# Mutating a minibinder against a HIT domain-containing protein

The target is a HIT domain-containing protein from Pseudomonadota.

Target sequence: MAFVLHERLAADTLFVASLELCELRLMNDARFVWALLIPQRDSIRESFELPASERALLWQEVDRLGEFMMRHTGADKINIGALGNMVSQLHVHVIARSRHDDAWPGPVWGAGQAQPLEDDTRQTRLTLLQRFAADLKDDQGREA

Starting binder sequence: MKKFKILDAYFREKDGEDILTVVAEDEDGDLYILSQSAKKGDYEVEIKENKRGYYYMTAKRIKR

Here is the predicted structure of the unmutated complex.
Amino acid sequence: MAFVLHERLAADTLFVASLELCELRLMNDARFVWALLIPQRDSIRESFELPASERALLWQEVDRLGEFMMRHTGADKINIGALGNMVSQLHVHVIARSRHDDAWPGPVWGAGQAQPLEDDTRQTRLTLLQRFAADLKDDQGREA
Amino acid sequence: MKKFKILDAYFREKDGEDILTVVAEDEDGDLYILSQSAKKGDYEVEIKENKRGYYYMTAKRIKR
């Protein structure tokens, strides 16, 4: 069965790129630089349902994205979480957090209301995350 | 020392506090989105890299 993105994730996010394992998406919320990684595998709900090599690749993509986001946003922290109570399809949130953000020091989940991205901000964030995807592909292509 | 081009700068308000956000591009075309508390006004912005390789900005208010 082919990979199908859950309709709720598709509605709330914007496509950025397809990585080696995950589809990288941008959360449509101006309050945070907020990305999602969704393994492009059928019927995966939990990370431990992935074969060991793909599970390792998942967390490598998560860590590489978190490092990139810290470097390019000046975040105070990166928040990482997989919260599947509403949408069971595995999706890992990677969020740049700042002491000045709308939810600090609390988690973003359930905090306030999403503020949809305006055109210029949307394009800026897409371009930033697309650069991550390109850099990751170059690194993987060079490693033997 | 990397050189940066400021592409955009804007303020937003949170709980009575103004937040300055700056979008910058380095000479390689990489983007940076940096924010800090700053009262609305005109600023001269520098973007710096700390010892861990993370970028931040310093903003100096321009007197008028």

All structures and effects described here are computed predictions, and no binding was measured.

Mutant 1. Arg12Leu + Leu31Met + Gly53Trp is predicted to impair binding severely. In the starting binder, Arg12 forms a salt bridge with target Asp102, Leu31 rests against target Thr127 and Leu128, and the backbone of Gly53 hydrogen-bonds to target Arg71. The mutant cannot be placed reliably on the target. Lost charge or added bulk could be responsible, and the starting sequence remains the best design so far.

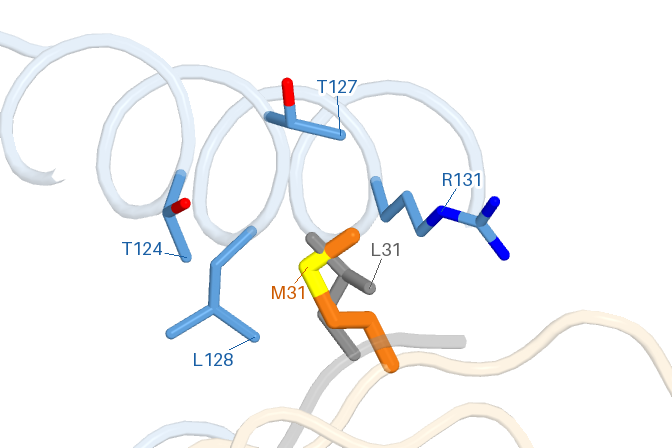
Leu31Met near target Thr124, Thr127, Leu128 and Arg131, with the old side chain gray, the new one orange and target residues blue. Only one of the repeated predictions is pictured each time, with dashes for its possible hydrogen bonds; the text follows the consensus of the predictions, so the two can differ.

Mutant 2. Asp8Lys + Tyr54Val is predicted to improve binding. Asp8 has no stable partner, whereas lysine, with its length and positive charge, forms a salt bridge with target Asp120. Tyr54 lies against target Met70 and Arg71; the compact valine keeps Met70 and meets Gly74. Either mutation may supply the gain, and both are carried forward.

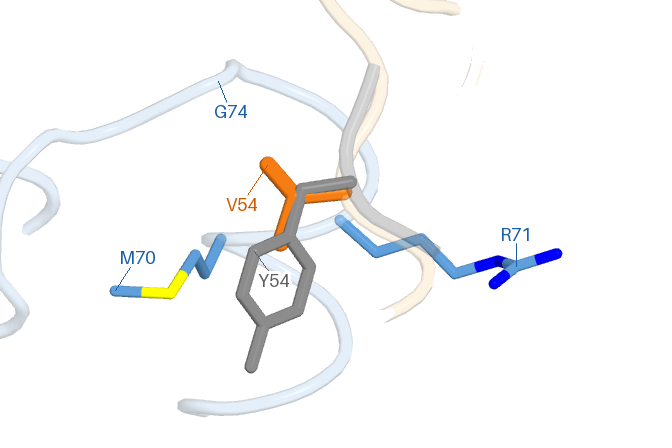
Tyr54Val beside target Met70, Arg71 and Gly74.

Mutant 3. With Arg12Lys + Leu31Val + Glu49Trp, predicted binding is impaired relative to the best design so far. Lys12 preserves the salt bridge to target Asp102 but lacks arginine's hydrogen bond to the His100 backbone. Val31 loses leucine's backbone hydrogen bond to target His72, and Trp49 offers nothing in place of glutamate's salt bridge to target Arg71. The polar losses may add up.

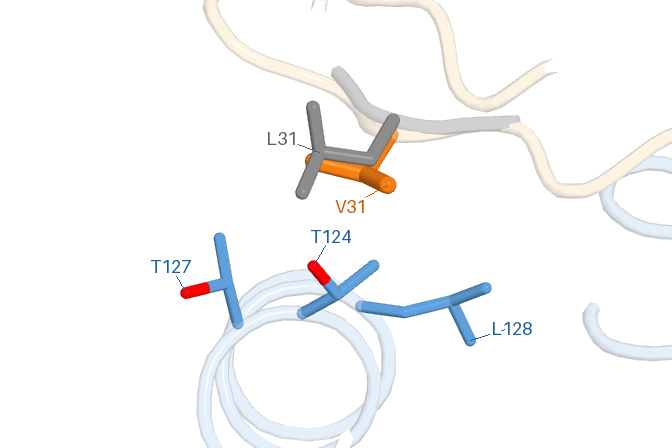
Leu31Val beside target Thr124, Thr127 and Leu128.

Mutant 4. Val23Ala + Leu31Ile leaves predicted binding essentially unchanged. The shorter Ala23 gives up most of valine's contact with target Thr124. Ile31 keeps the backbone bond to target His72 and shifts from Thr124 and Thr127 to Thr127 and Leu128. Small losses and gains may cancel, and neither mutation is kept.

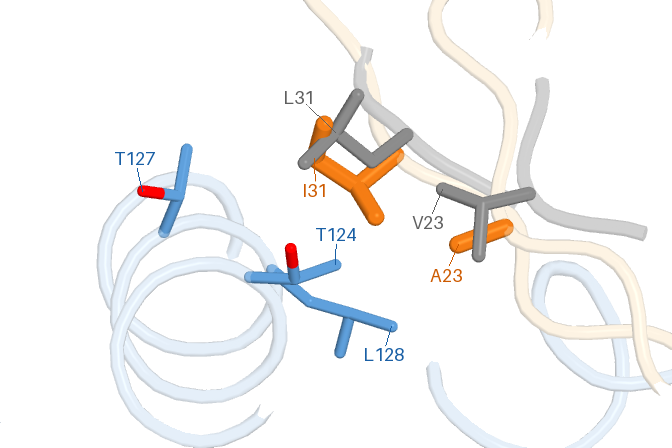
Leu31Ile and Val23Ala near target Thr124, Thr127 and Leu128.

Mutant 5. Leu31Val + Tyr55Leu is predicted to impair binding greatly, and no dependable binding arrangement emerges. In the best design so far, Tyr55 lies along target Arg71 and pairs with it backbone to backbone. Mutant 3 still finds its site with Val31, so suspicion falls on the loss of tyrosine or on the combination.

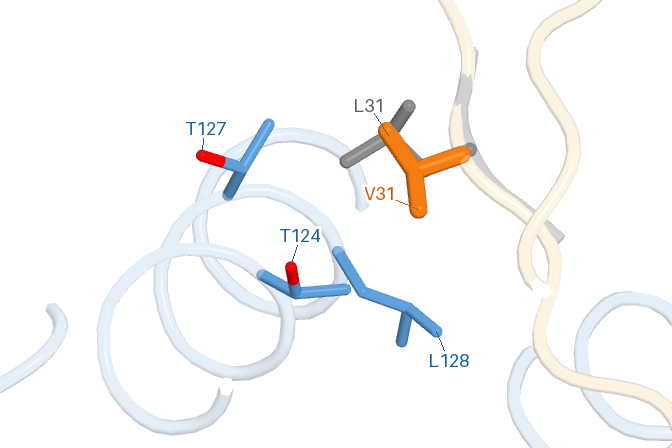
Leu31Val with target Thr124, Thr127 and Leu128.

Mutant 6. Leu31Ile + Ser37Ile makes no appreciable difference to predicted binding. Ile31 again contacts target Thr127 and Leu128, this time without the backbone bond to His72. Ile37 rests on target His100, which serine only grazes. The extra nonpolar contact brings no net benefit, and the pair is set aside.

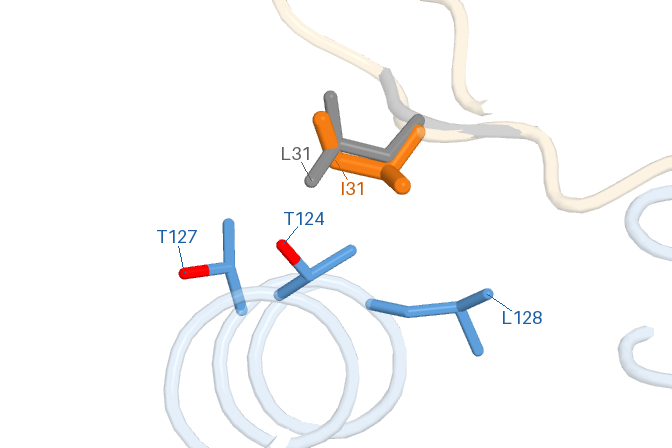
Leu31Ile next to target Thr124, Thr127 and Leu128.

Mutant 7. For Lys14Tyr + Tyr32Gln, the prediction is severely impaired binding. Lys14 normally lies against target Asp101 and Asp102 and hydrogen-bonds to the Asp101 backbone, while the Tyr32 ring leans on target His72. The mutant's position on the target is uncertain. Removing a positive charge beside an acidic loop is one plausible cause, and removing the ring is another.

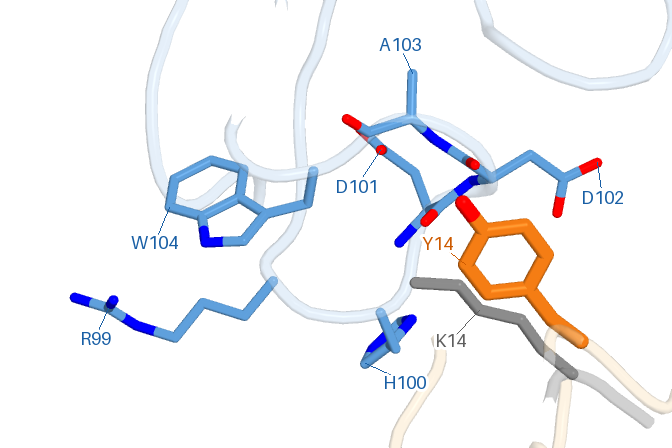
Lys14Tyr, laid onto the earlier design's pose, near target residues Arg99 through Trp104.

Mutant 8. Lys14Glu + Leu31Met is predicted to impair binding drastically, with no trustworthy complex to inspect. Glutamate would put a negative charge where lysine meets target Asp101 and Asp102, so repulsion is likely. However, methionine also replaces leucine against target Thr124 and Thr127. Since Met31 appears in mutant 1 too, charge reversal cannot take all the blame with certainty.

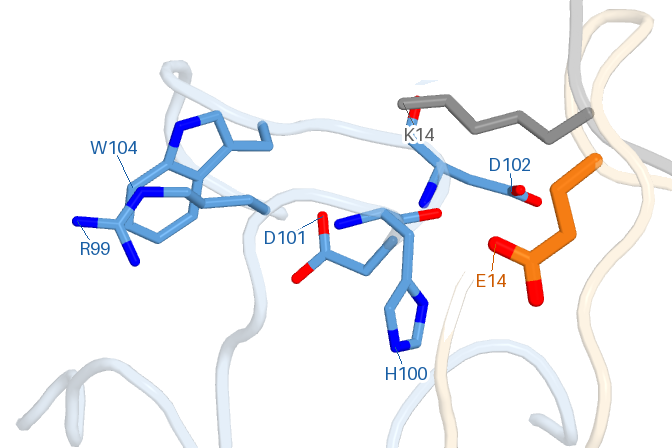
Lys14Glu near target Arg99, His100, Asp101, Asp102 and Trp104.

Mutant 9. Ser35Leu + Gly53Thr + Val54Gln is predicted to impair binding. Leu35 loses serine's backbone hydrogen bond to target His100 and only skims Thr73 and Ser98. Thr53 hydrogen-bonds to target Arg71, as the glycine backbone does. Gln54 retains valine's contacts and adds hydrogen bonds to the backbone of target Met70 and Ala75. New hydrogen bonds thus guarantee no gain; the loss at position 35 may outweigh them.

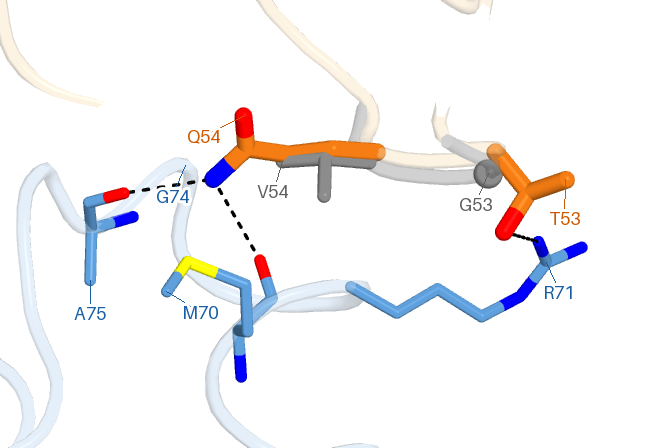
Val54Gln and Gly53Thr beside target Met70, Arg71, Gly74 and Ala75.

Mutant 10. Leu31Ile + Ser35Asp + Gln36Lys improves predicted binding. Asp35 trades serine's backbone bond to target His100 for a hydrogen bond to Ser98, and also rests against His100. Lys36, like glutamine, hardly reaches His100. Ile31 contacts target Thr127 and Leu128 and keeps its bond to His72, while binder Lys14 gains a hydrogen bond to the target Trp104 backbone. Since Ile31 accompanies no gain in mutants 4 and 6, Asp35 is a plausible contributor, though it is not isolated. This becomes the best design so far.

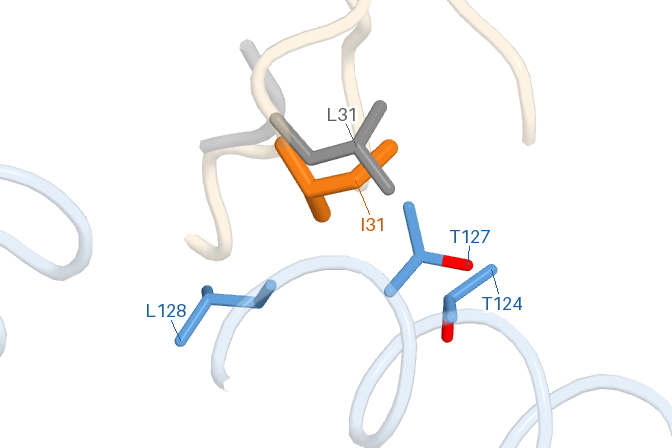
Leu31Ile against target Thr124, Thr127 and Leu128.

Mutant 11. Asp35Ser + Val54Tyr, which restores two starting residues, is predicted to impair binding. Ser35 has no lasting contact where aspartate engages target Ser98 and His100. Tyr54 returns to target Met70 and Arg71, giving up Gly74. The result supports keeping Asp35 and Val54 without showing which matters more.

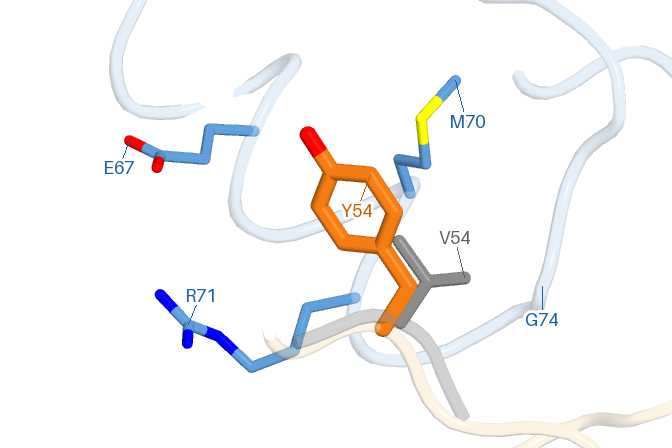
Val54Tyr near target Glu67, Met70, Arg71 and Gly74.

Mutant 12. Ile31Val + Leu34Phe brings a large predicted impairment of binding, and the binder has no well-defined placement. One mutation shortens the side chain facing target Thr127 and Leu128, and the other puts a rigid ring where leucine meets target Thr73. Both sit on the binder's third strand, so together they may disturb its fit around target His72.

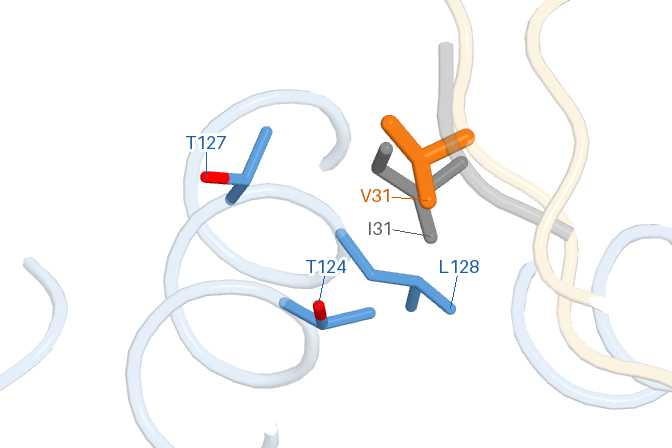
Ile31Val beside target Thr124, Thr127 and Leu128.

Mutant 13. Tyr10Thr + Val23Asp is predicted to improve binding. Neither tyrosine nor threonine at position 10 has a stable target partner, and Asp23 lies against target Thr124 just as valine does. These contacts do not explain the gain. It may be indirect: binder Lys8 gains packing against target Asp120 and a hydrogen bond to Thr121, and binder Ile31 reaches Thr124. Both mutations join the best design so far.

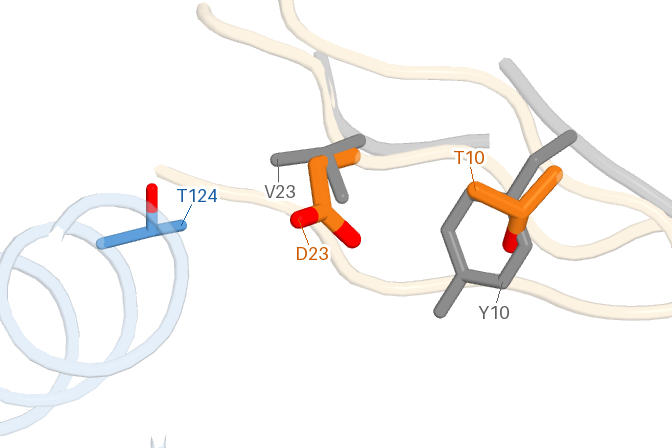
Val23Asp and Tyr10Thr, shown with target Thr124.

Mutant 14. Ser37Arg + Arg52Lys + Tyr55Leu is predicted to impair binding sharply. Arg37 makes fuller contact with target His100 than serine does, and position 52 stays unengaged. Leu55 loses tyrosine's backbone pairing with target Arg71 and most of its packing there. Binder Glu49 also loses its salt bridge to Arg71, and binder Val54 leaves Met70. Together with mutant 5, this suggests that Tyr55 steadies this whole edge of the interface.

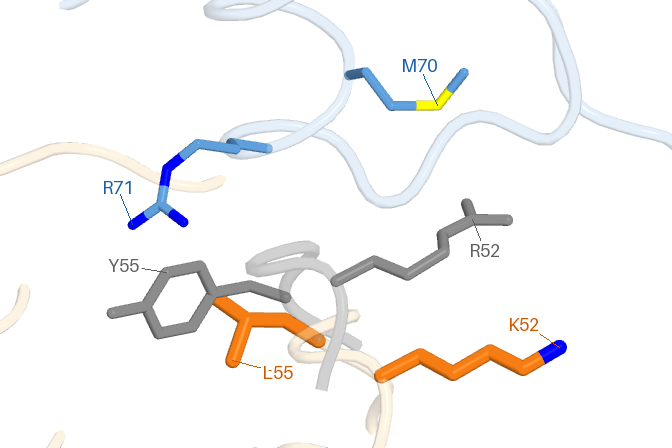
Tyr55Leu and Arg52Lys near target Met70 and Arg71.

Mutant 15. Asp30Glu + Ile33Glu + Ser37His impairs predicted binding. Glu30 keeps aspartate's salt bridge to target Arg131 and hydrogen-bonds to His72, but approaches the like-charged Asp135. Glu33 retains the backbone pairing with target His72, exchanging isoleucine's packing on target Val33 and Arg125 for a salt bridge to Arg125. His37 settles against target His100, while binder Lys8, Lys14 and Ile31 lose hydrogen bonds. The new salt bridge apparently cannot repay these losses.

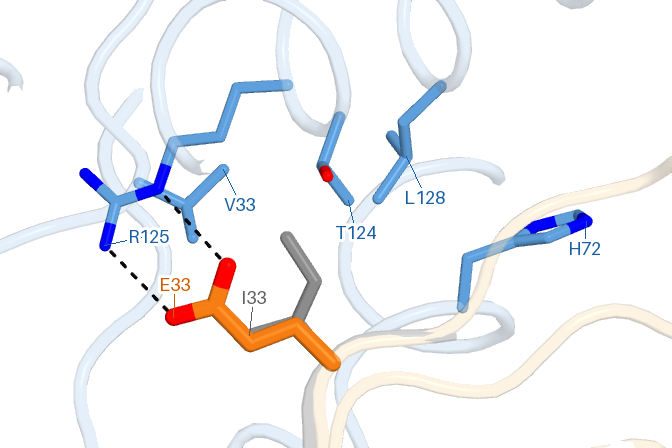
Ile33Glu among target Val33, His72, Thr124, Arg125 and Leu128.

Mutant 16. Under Tyr32Asn + Tyr55Trp, binding is predicted to be impaired. Trp55 preserves tyrosine's packing and backbone pairing with target Arg71. Asn32 replaces ring packing on target His72 with a hydrogen bond, and binder Asp30 no longer rests on that histidine. The visible losses point toward position 32, although a cost from tryptophan is not excluded.

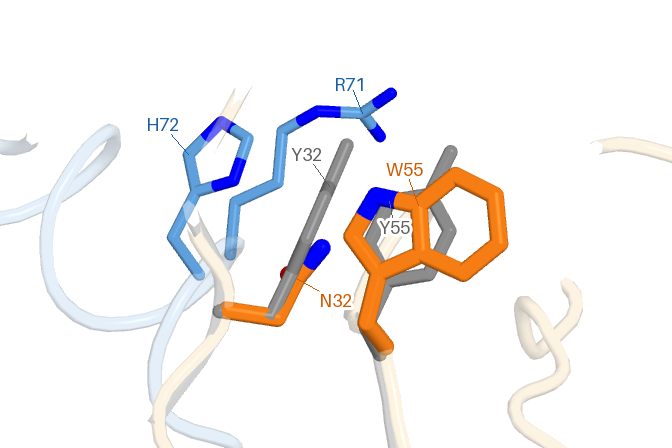
Tyr55Trp and Tyr32Asn beside target Arg71 and His72.

Mutant 17. Arg12Lys + Leu34Phe is predicted to impair binding. As in mutant 3, lysine keeps the salt bridge to target Asp102 but misses the His100 backbone, perhaps because it lacks arginine's broad hydrogen-bonding group. Phe34 makes less contact with target Thr73 than leucine does, and binder Ile33 slips from target Val33 and Arg125 to Leu128. Both mutations may contribute.

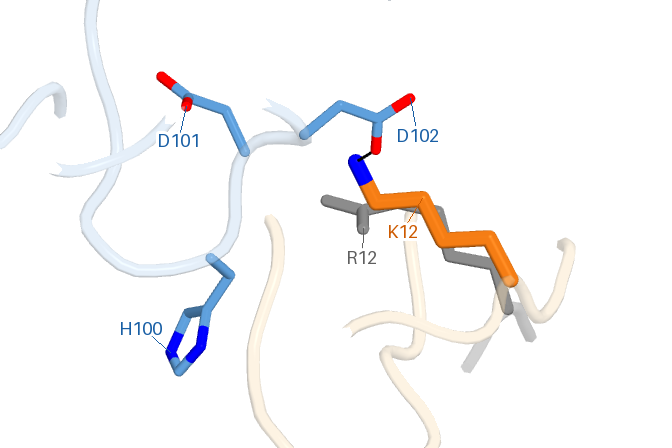
Arg12Lys beside target His100, Asp101 and Asp102.

Mutant 18. Asp30Gln + Leu34Gln + Tyr55Gln heavily impairs predicted binding. Neutral Gln30 lies against target His72 and Arg131 but cannot form aspartate's salt bridge. Gln34 only brushes target Thr73 and Gly74. Gln55 loses the backbone pairing with target Arg71, and the salt bridge from binder Glu49 disappears as in mutant 14. Glutamine seems to replace neither the charge nor the packing.

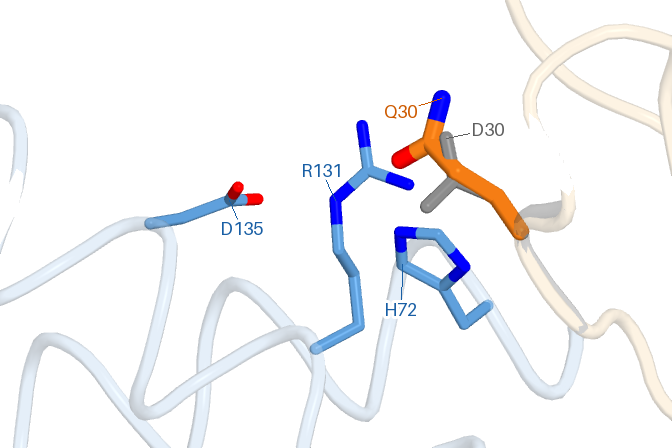
Asp30Gln near target His72, Arg131 and Asp135.

Mutant 19. Asp23Val + Ile31Leu + Val54Phe is predicted to impair binding. Val23 still meets target Thr124, but Leu31 loses isoleucine's contact with target Leu128, and Phe54 loses valine's with Gly74. Binder Lys8 gives up its packing on target Asp120 and its bond to Thr121. That reverses gains seen in mutant 13, consistent with an indirect role for Asp23 without proving one.

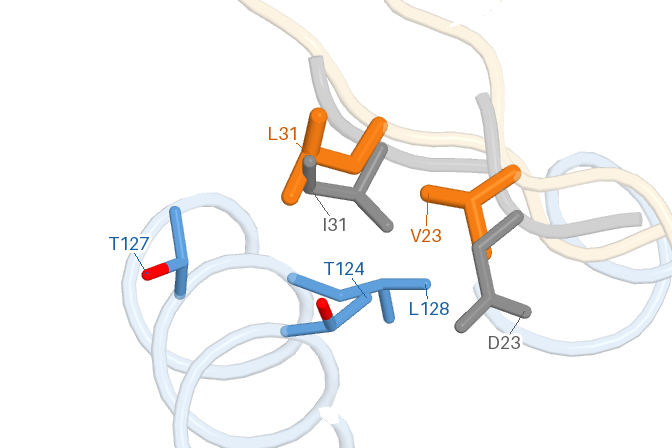
Ile31Leu and Asp23Val near target Thr124, Thr127 and Leu128.

The best design overall is mutant 13, carrying Asp8Lys + Tyr10Thr + Val23Asp + Leu31Ile + Ser35Asp + Gln36Lys + Tyr54Val. Its interface is confidently modelled, and its predicted binding is greatly improved over the start.

Final binder sequence: MKKFKILKATFREKDGEDILTVDAEDEDGDIYILDKSAKKGDYEVEIKENKRGVYYMTAKRIKR

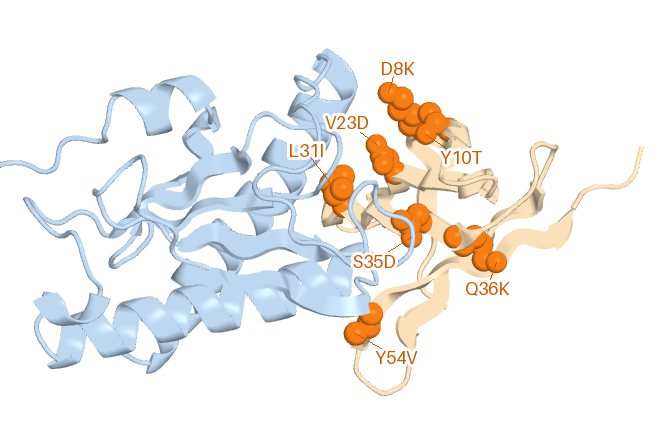
The final complex, with the target pale blue, the binder pale orange and side chains that differ from the start as orange spheres.

The predictions favor a binder whose strands pair with the target backbone, Ile33 with target His72 and Tyr55 with target Arg71. Around this core they favor aromatic rings at binder positions 32 and 55, with tyrosine faring best, and aliphatic side chains for packing: Ile31 against target Thr124, Thr127 and Leu128, Ile33 against Val33 and Arg125, Leu34 against Thr73, and Val54 against Met70 and Gly74.

They also favor complementary charges: binder Lys8 at target Asp120, Arg12 and Lys14 at the Asp101 and Asp102 loop, Asp30 at Arg131, and Glu49 at Arg71. Binder Asp35 supplies a short polar side chain for target Ser98, while the roles of Thr10, Asp23 and Lys36 remain unclear.

The predictions disfavor removing these charges, replacing either tyrosine with a nonaromatic residue, placing methionine or valine at binder position 31, and introducing rings at 34 or 54. Enlarging position 37 shows no net benefit. Because every mutant combines mutations, each of these preferences is an inference from a pattern.